Engineer: The target is a four helix bundle protein from Candidatus Buchananbacteria: MKEQLRRATLSIVLNIVEGSARQSDKEFFRFIQLSLGSASEVVACLDVMHSADLINRKNFDEMMLECEEIAKQLGGFSKKLRQG

The starting minibinder is: RSDLLREVKDPAYDVMKAVEEVEEEEDEEDVDEDLKEAAKFASGMAALALRYARRSGGSRSQLRSLMKQFAERTVRRMRRKRRERRRRRRRRRR

Here is the predicted structure of the unmutated complex.
Amino acid sequence: MKEQLRRATLSIVLNIVEGSARQSDKEFFRFIQLSLGSASEVVACLDVMHSADLINRKNFDEMMLECEEIAKQLGGFSKKLRQG
Amino acid sequence: RSDLLREVKDPAYDVMKAVEEVEEEEDEEDVDEDLKEAAKFASGMAALALRYARRSGGSRSQLRSLMKQFAERTVRRMRRKRRERRRRRRRRRR
């Protein structure tokens, strides 16, 4: 579970970076959508790990807060690219 | 031309390497703390992208430069914090 969590968390970053290297806003937006999918996977992993006592409440709360911020920021970014 | 663009290292590579170094360490506290740092890194990258999108006429080159600097700072912070945790663990001893 922690390996899957790590990979999903880093995929958020890698998709943002990859999208930033694309010339078109349409391609950037596509990678931002992939990043949002990875954030959803992180939330799912955290829920399962917490239910199985594989992550303590403090770490769970901290990572869930970061995922919430990520979703708000990427949603705002996607809206800006779509308008553009 | 594209070779010149490739000279700018992928800023995520440094973070991937730091997280892979955690896999070599079996201490659960180090793994958990580095996972939290990775989440903070992802949040910061999303914030940089959003701030860039809000600026009219922002440069992709500037965004990528900021991402690289942020990644480098993040790796240094993760390694420093790991050293501090290990030093504290050795001093506790009991």

Analyst: All structures and binding changes here are computed predictions, not laboratory measurements.

Engineer: Would S2Q/D32Q in the binder compromise its hold on the target?

Analyst: Yes, the predicted hold is far weaker. Binder Asp32 forms a salt bridge with target Lys2, whereas neutral Gln32 only grazes target Asn59 and Met63, and the binder shifts. Binder position 2 has no stable contact either way, but neither substitution is tested alone.

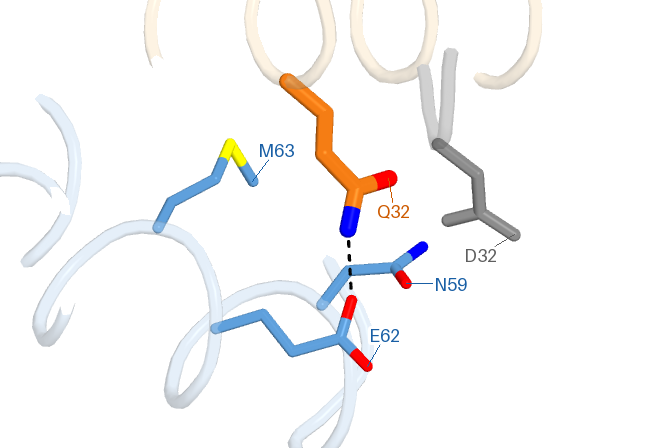
D32Q near target Asn59 and Met63, overlaid on the new pose, with the old side chain gray, the new one orange and target residues blue. Throughout, dashed lines are the polar contacts of just the one model drawn; the text counts only contacts that most of the models share.

Engineer: Does A42Y/A47H reduce the starting design's hold?

Analyst: Yes, sharply, with no reliable pose predicted. In the binder's third helix, Ala42 sits against target Ile12, and Ala47 makes a backbone hydrogen bond with target Gln73. Such closely fitted helices may lack room for rings.

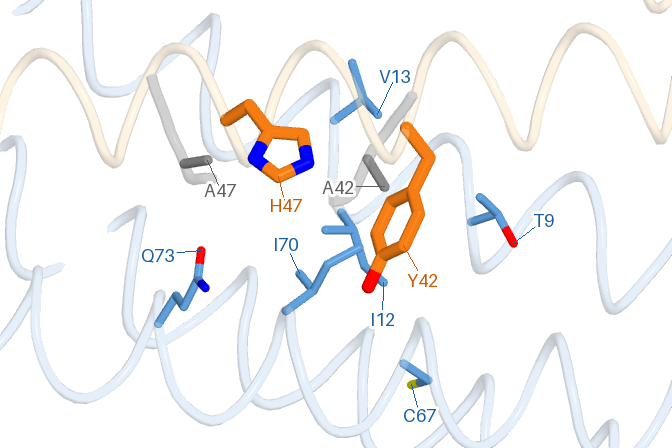
A42Y/A47H beside target Ile12, Ile70 and Gln73.

Engineer: Is E28A/R60Y tolerated without loss of affinity?

Analyst: No, predicted affinity falls steeply and the pose becomes uncertain. Binder Glu28 pairs with target Lys2, while binder Arg60 pairs with target Asp25, leans on Phe28 and hydrogen-bonds to the backbone of Ser20 and Arg22. Neither replacement carries the charge those salt bridges need.

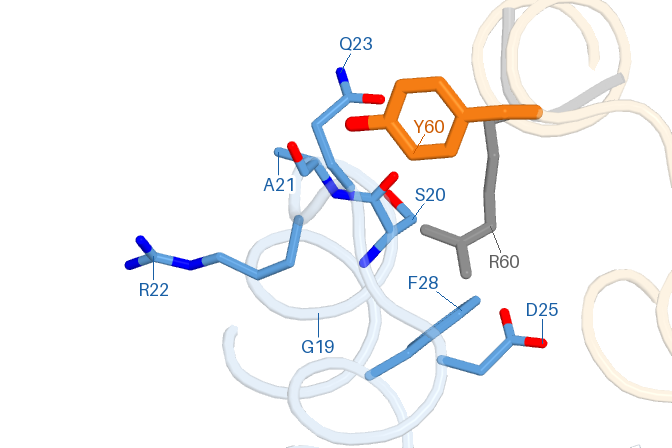
R60Y overlaid on the earlier pose, near target Ser20, Arg22, Asp25 and Phe28.

Engineer: How does A38I/K40R/A49L/L50M affect recognition of the target?

Analyst: Predicted recognition improves, making this the working design. Along the binder's third helix, Ile38 rests against target Arg6, Thr9 and Leu10, which alanine scarcely reaches. Binder Arg40 adds a salt bridge to target Glu62, and Leu49 reaches target Ile16 as well as Phe77. Binder Met50 keeps leucine's partners. Fuller nonpolar packing and the added charge pair plausibly help, though their shares are unknown.

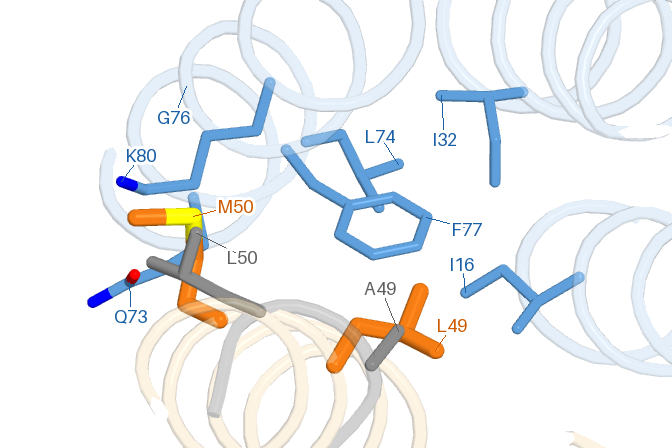
A49L/L50M among target Ile16, Gln73, Gly76 and Phe77.

Engineer: Would I38P/M50V compromise that design's hold?

Analyst: Yes, the modelled hold weakens. Binder Pro38 retains only target Thr9, and binder Val50 only target Gln73, giving up Gly76 and Phe77. Both side chains are shorter, and proline may also distort the helix.

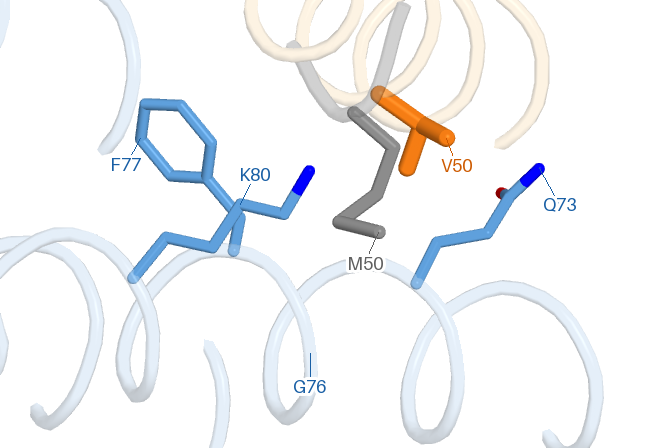
M50V near target Gln73, Gly76 and Phe77.

Engineer: Does E23Q/F41V/S43H/R60T loosen the binder's grip?

Analyst: Yes, the predicted loss is large. Binder Gln23 and Val41 keep their partners, and His43 preserves serine's hydrogen bond to target Glu66. Binder Thr60, however, hardly reaches target Asp25, so losing arginine's network is the likeliest explanation.

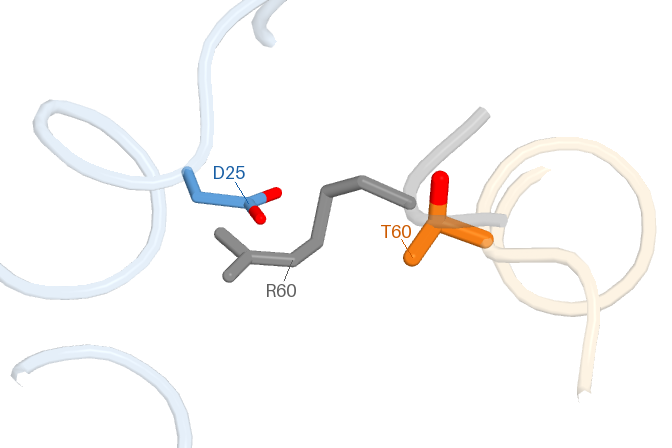
R60T near target Asp25, with the old binder overlaid on the new pose.

Engineer: Is D32E/L35A tolerated?

Analyst: Yes, with predicted affinity about unchanged, so the working design stays. The longer binder Glu32 keeps the bridge to target Lys2 and adds hydrogen bonds to Asn59 and the Asn56 backbone. Binder Ala35, though small, still meets target Leu5 and Arg6.

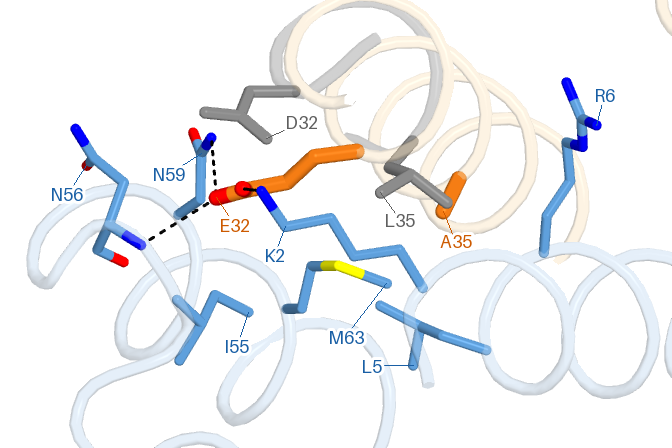
D32E/L35A among target Lys2, Leu5, Arg6 and Asn59.

Engineer: What does K36V/A39I/R40K/R64L do to recognition?

Analyst: It looks essentially the same in the prediction, and the variant is not kept. Binder Val36 loses a salt bridge to target Glu62, while binder Lys40 keeps one. Binder Leu64 gives up arginine's hydrogen bonds but stays against target Ser20 and Ala21. New packing on target Met63 by binder Val36 and Ile39 may compensate.

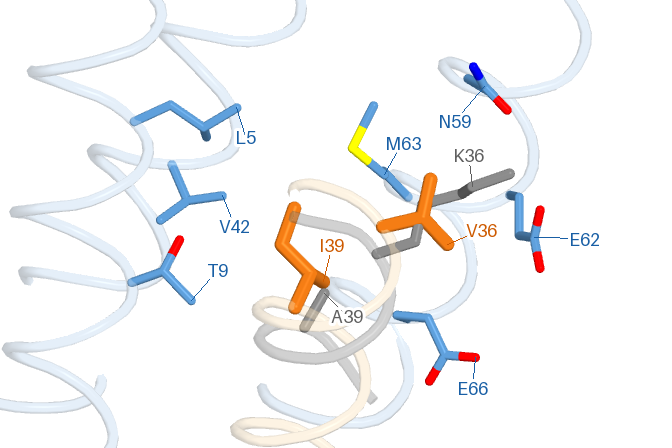
K36V/A39I beside target Asn59, Glu62, Met63 and Glu66.

Engineer: Would M16L/L49E compromise the hold?

Analyst: Yes, the computed hold is much weaker, and the binder moves. Binder Leu16 loses methionine's contact with target Leu14. Binder Glu49 stays on target Phe77 but leaves Ile16, and a charge probably suits that nonpolar patch poorly.

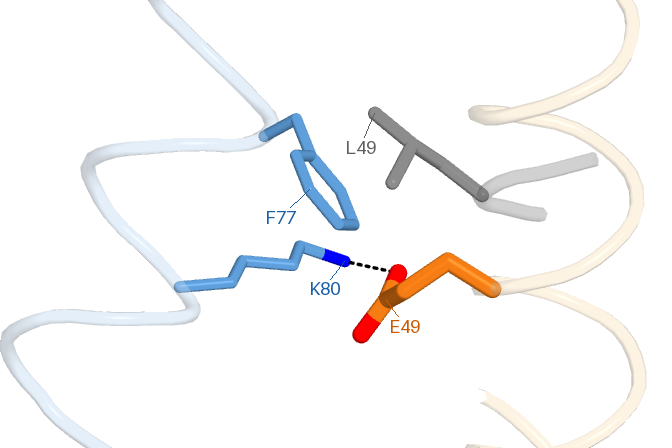
L49E near target Phe77 and Lys80, with the old binder overlaid on the new pose.

Engineer: Does E23M/D32Q/L35W/F41L reduce the hold?

Analyst: Yes, the predicted hold is reduced. Binder Met23 and Leu41 keep their partners, but Gln32 and Trp35 both lose target Lys2. The tryptophan gains a hydrogen bond to target Thr9, yet its bulk may disturb the helix's seating, since binder Arg40 loses its bridge to target Glu62.

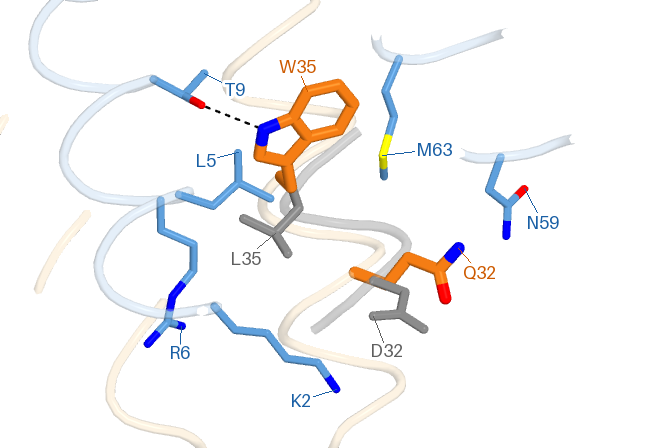
D32Q/L35W among target Lys2, Leu5, Thr9 and Met63.

Engineer: Is A12V/V22A/E23D/E28Q tolerated without losing affinity?

Analyst: Yes, expected affinity is about level, and the working design stands. The shorter binder Ala22 and Asp23 largely withdraw from target Arg6, while binder Gln28 trades a salt bridge to target Lys2 for a hydrogen bond. Binder Val12 meets target Val13 and Leu14 instead of Val17, perhaps offsetting those losses.

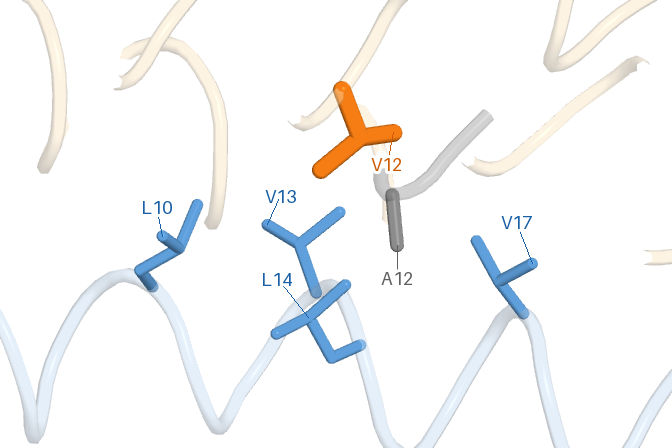
A12V near target Val13, Leu14 and Val17, with the old binder overlaid on the new pose.

Engineer: How does S43K/R60K affect recognition?

Analyst: Predicted recognition suffers. Binder Lys43 replaces a hydrogen bond to target Glu66 with a salt bridge, but the bridge from binder Arg40 to target Glu62 disappears. Binder Lys60 still pairs with target Asp25 yet loses Ser20. Charge alone may not replace arginine's branched set of hydrogen-bond donors.

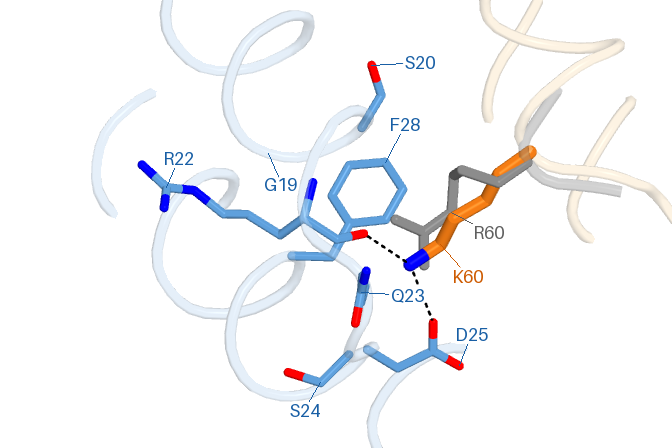
R60K beside target Ser20, Arg22, Asp25 and Phe28.

Engineer: Would E23Q/D32Q compromise the hold?

Analyst: Unlikely; the hold is predicted to tighten, and this becomes the working design. Where glutamate rests on target Arg6, binder Gln23 makes a backbone hydrogen bond with it and touches target Leu10. Binder Gln32 exchanges the bridge to target Lys2 for hydrogen bonds to Asn59 and the Leu54 backbone. An amide can donate hydrogen bonds, unlike a carboxylate, which may help here. Both substitutions also occur in poorer variants, so their value seems to depend on the surrounding sequence.

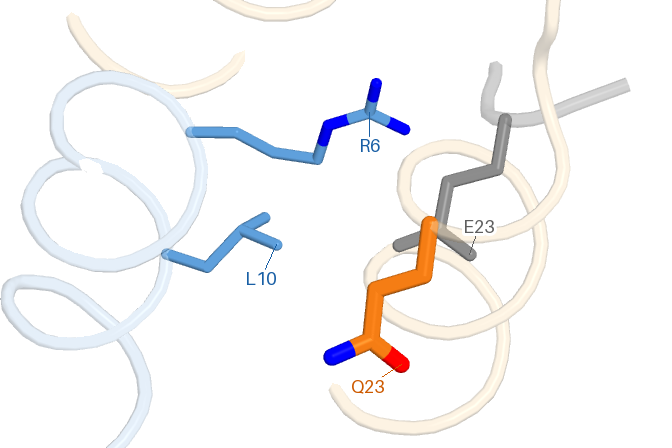
E23Q beside target Arg6 and Leu10.

Engineer: Does R64Q/M67V weaken this new design's grip?

Analyst: Yes, the modelled grip is far weaker. In the binder's fourth helix, Gln64 bonds to the target backbone but loses arginine's packing against target Ser20 and Ala21. Binder Val67 keeps target Ser20 but loses Val17. This patch may need longer side chains.

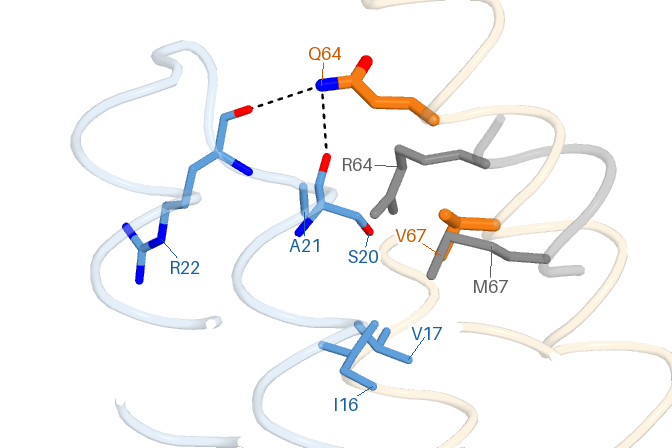
R64Q/M67V near target Val17, Ser20, Ala21 and Arg22.

Engineer: Is P11Y/L35D/F41Y/A46H tolerated?

Analyst: No, predicted affinity drops heavily, and no dependable pose emerges. Binder Asp35 puts a charge where leucine meets target Leu5 and Met63, and binder His46 adds bulk where alanine fits against target Gln73 and Leu74. Either could be disruptive, as could the tyrosines introduced near target Val13 and Val17.

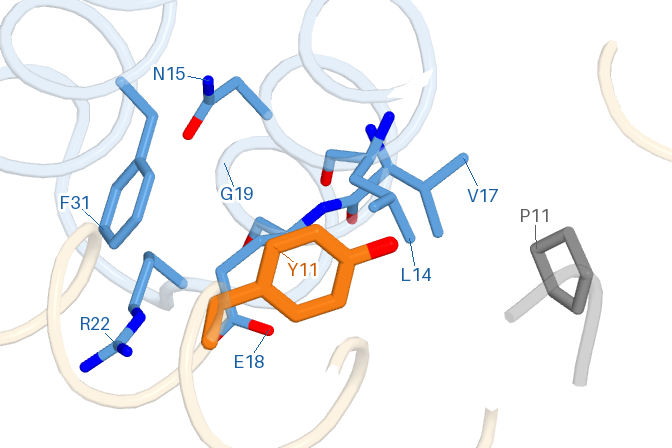
P11Y overlaid on the earlier pose, near target Leu14, Val17 and Glu18.

Engineer: What is the effect of R1L/K36T on recognition?

Analyst: Computed recognition is essentially the same, so neither is carried forward. Binder position 1 has no lasting target contact. Binder Thr36 keeps the hydrogen bond to target Asn59, and losing the attraction to target Glu62 may be balanced by escaping repulsion from Lys58.

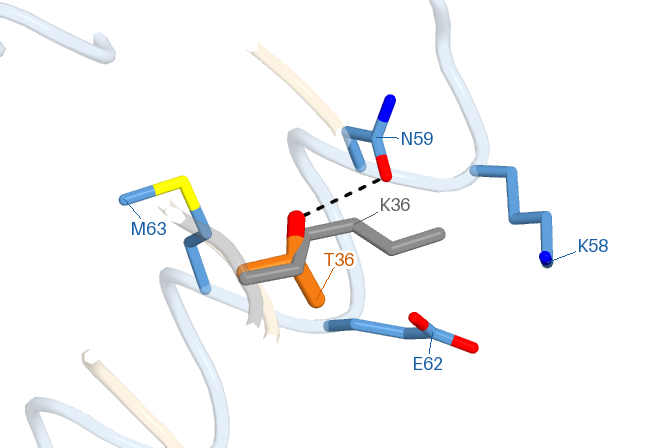
K36T among target Lys58, Asn59, Glu62 and Met63.

Engineer: Would E20R/K36T compromise the hold?

Analyst: Unlikely; the predicted hold stays about the same, and the working design is unchanged. Neither residue at binder position 20 engages the target steadily, and Thr36 behaves as before, again suggesting that lysine's salt bridge is dispensable.

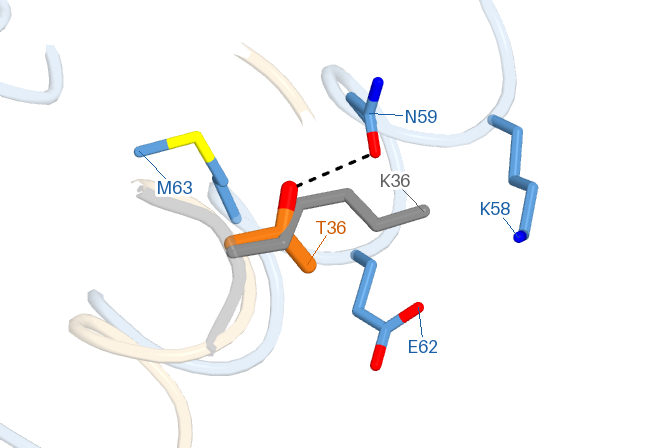
K36T beside target Lys58, Asn59 and Glu62.

Engineer: Does V22D/V31L/L35V/I38V reduce the hold?

Analyst: Yes, greatly, in the prediction. Binder Asp22 loses target Arg6 and Leu10, binder Val35 loses target Arg6, and binder Val38 loses target Val13. Although binder Leu31 gains target Lys2, the thinner packing along this target helix probably outweighs it.

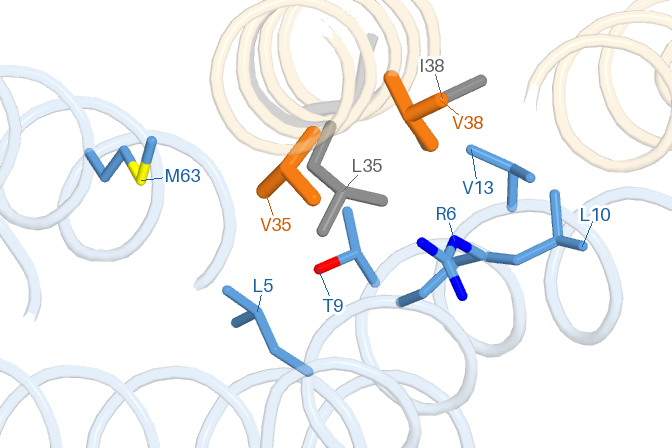
L35V/I38V near target Leu5, Arg6, Thr9, Leu10 and Val13.

Engineer: Is Q23D/E25T/E28Q/L49I tolerated without loss of affinity?

Analyst: No, much predicted affinity is lost. Binder Asp23 and Thr25 drop their backbone hydrogen bonds with target Arg6, and binder Gln28 contacts target Lys2 without a salt bridge. Binder Ile49 keeps target Phe77 and adds Ile16, so the contacts point more toward the other three substitutions.

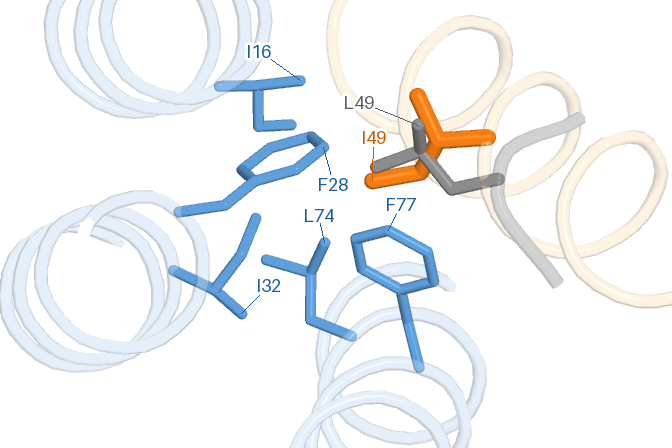
L49I among target Ile16, Phe28 and Phe77.

Engineer: Which design comes out best overall?

Analyst: The one carrying E23Q/D32Q/A38I/K40R/A49L/L50M, predicted to bind far better than the start, with a confidently modelled interface: RSDLLREVKDPAYDVMKAVEEVQEEEDEEDVQEDLKEIARFASGMAALLMRYARRSGGSRSQLRSLMKQFAERTVRRMRRKRRERRRRRRRRRR

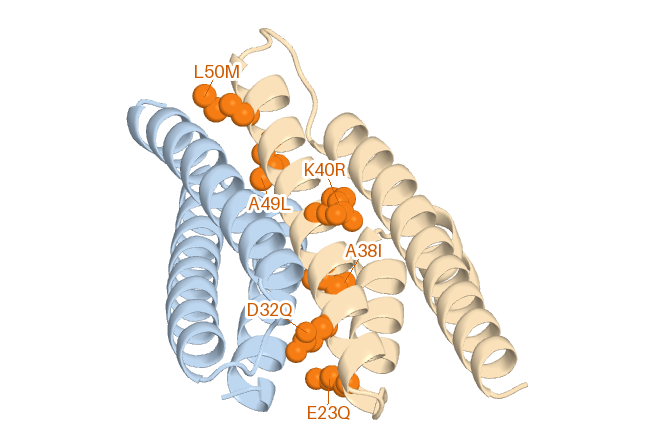
The final complex, with the target pale blue, the binder pale orange and side chains that differ from the start as orange spheres.

Engineer: What does this target want from a binder?

Analyst: The predictions favor a well-filled nonpolar face on the binder's third helix: Leu35, Ile38 and Phe41 along target Leu5, Thr9, Leu10 and Val13, then binder Leu49 and Met50 on target Phe77, with small alanines at binder positions 42 and 46.

At one end they favor binder Arg60 against target Asp25, Phe28 and the nearby backbone, supported by packing from binder Arg64 and Met67. At the other, they favor binder Val22, Gln23 and Glu25 around target Arg6, and binder Gln32 bonding to target Asn59. Binder position 36 is more forgiving.

They disfavor replacing binder Arg60, crowding the close-fitting alanines with rings, putting proline in the third helix, and placing acids at binder positions 22, 35 or 49. Because the substitutions come in groups, each of these preferences remains an inference.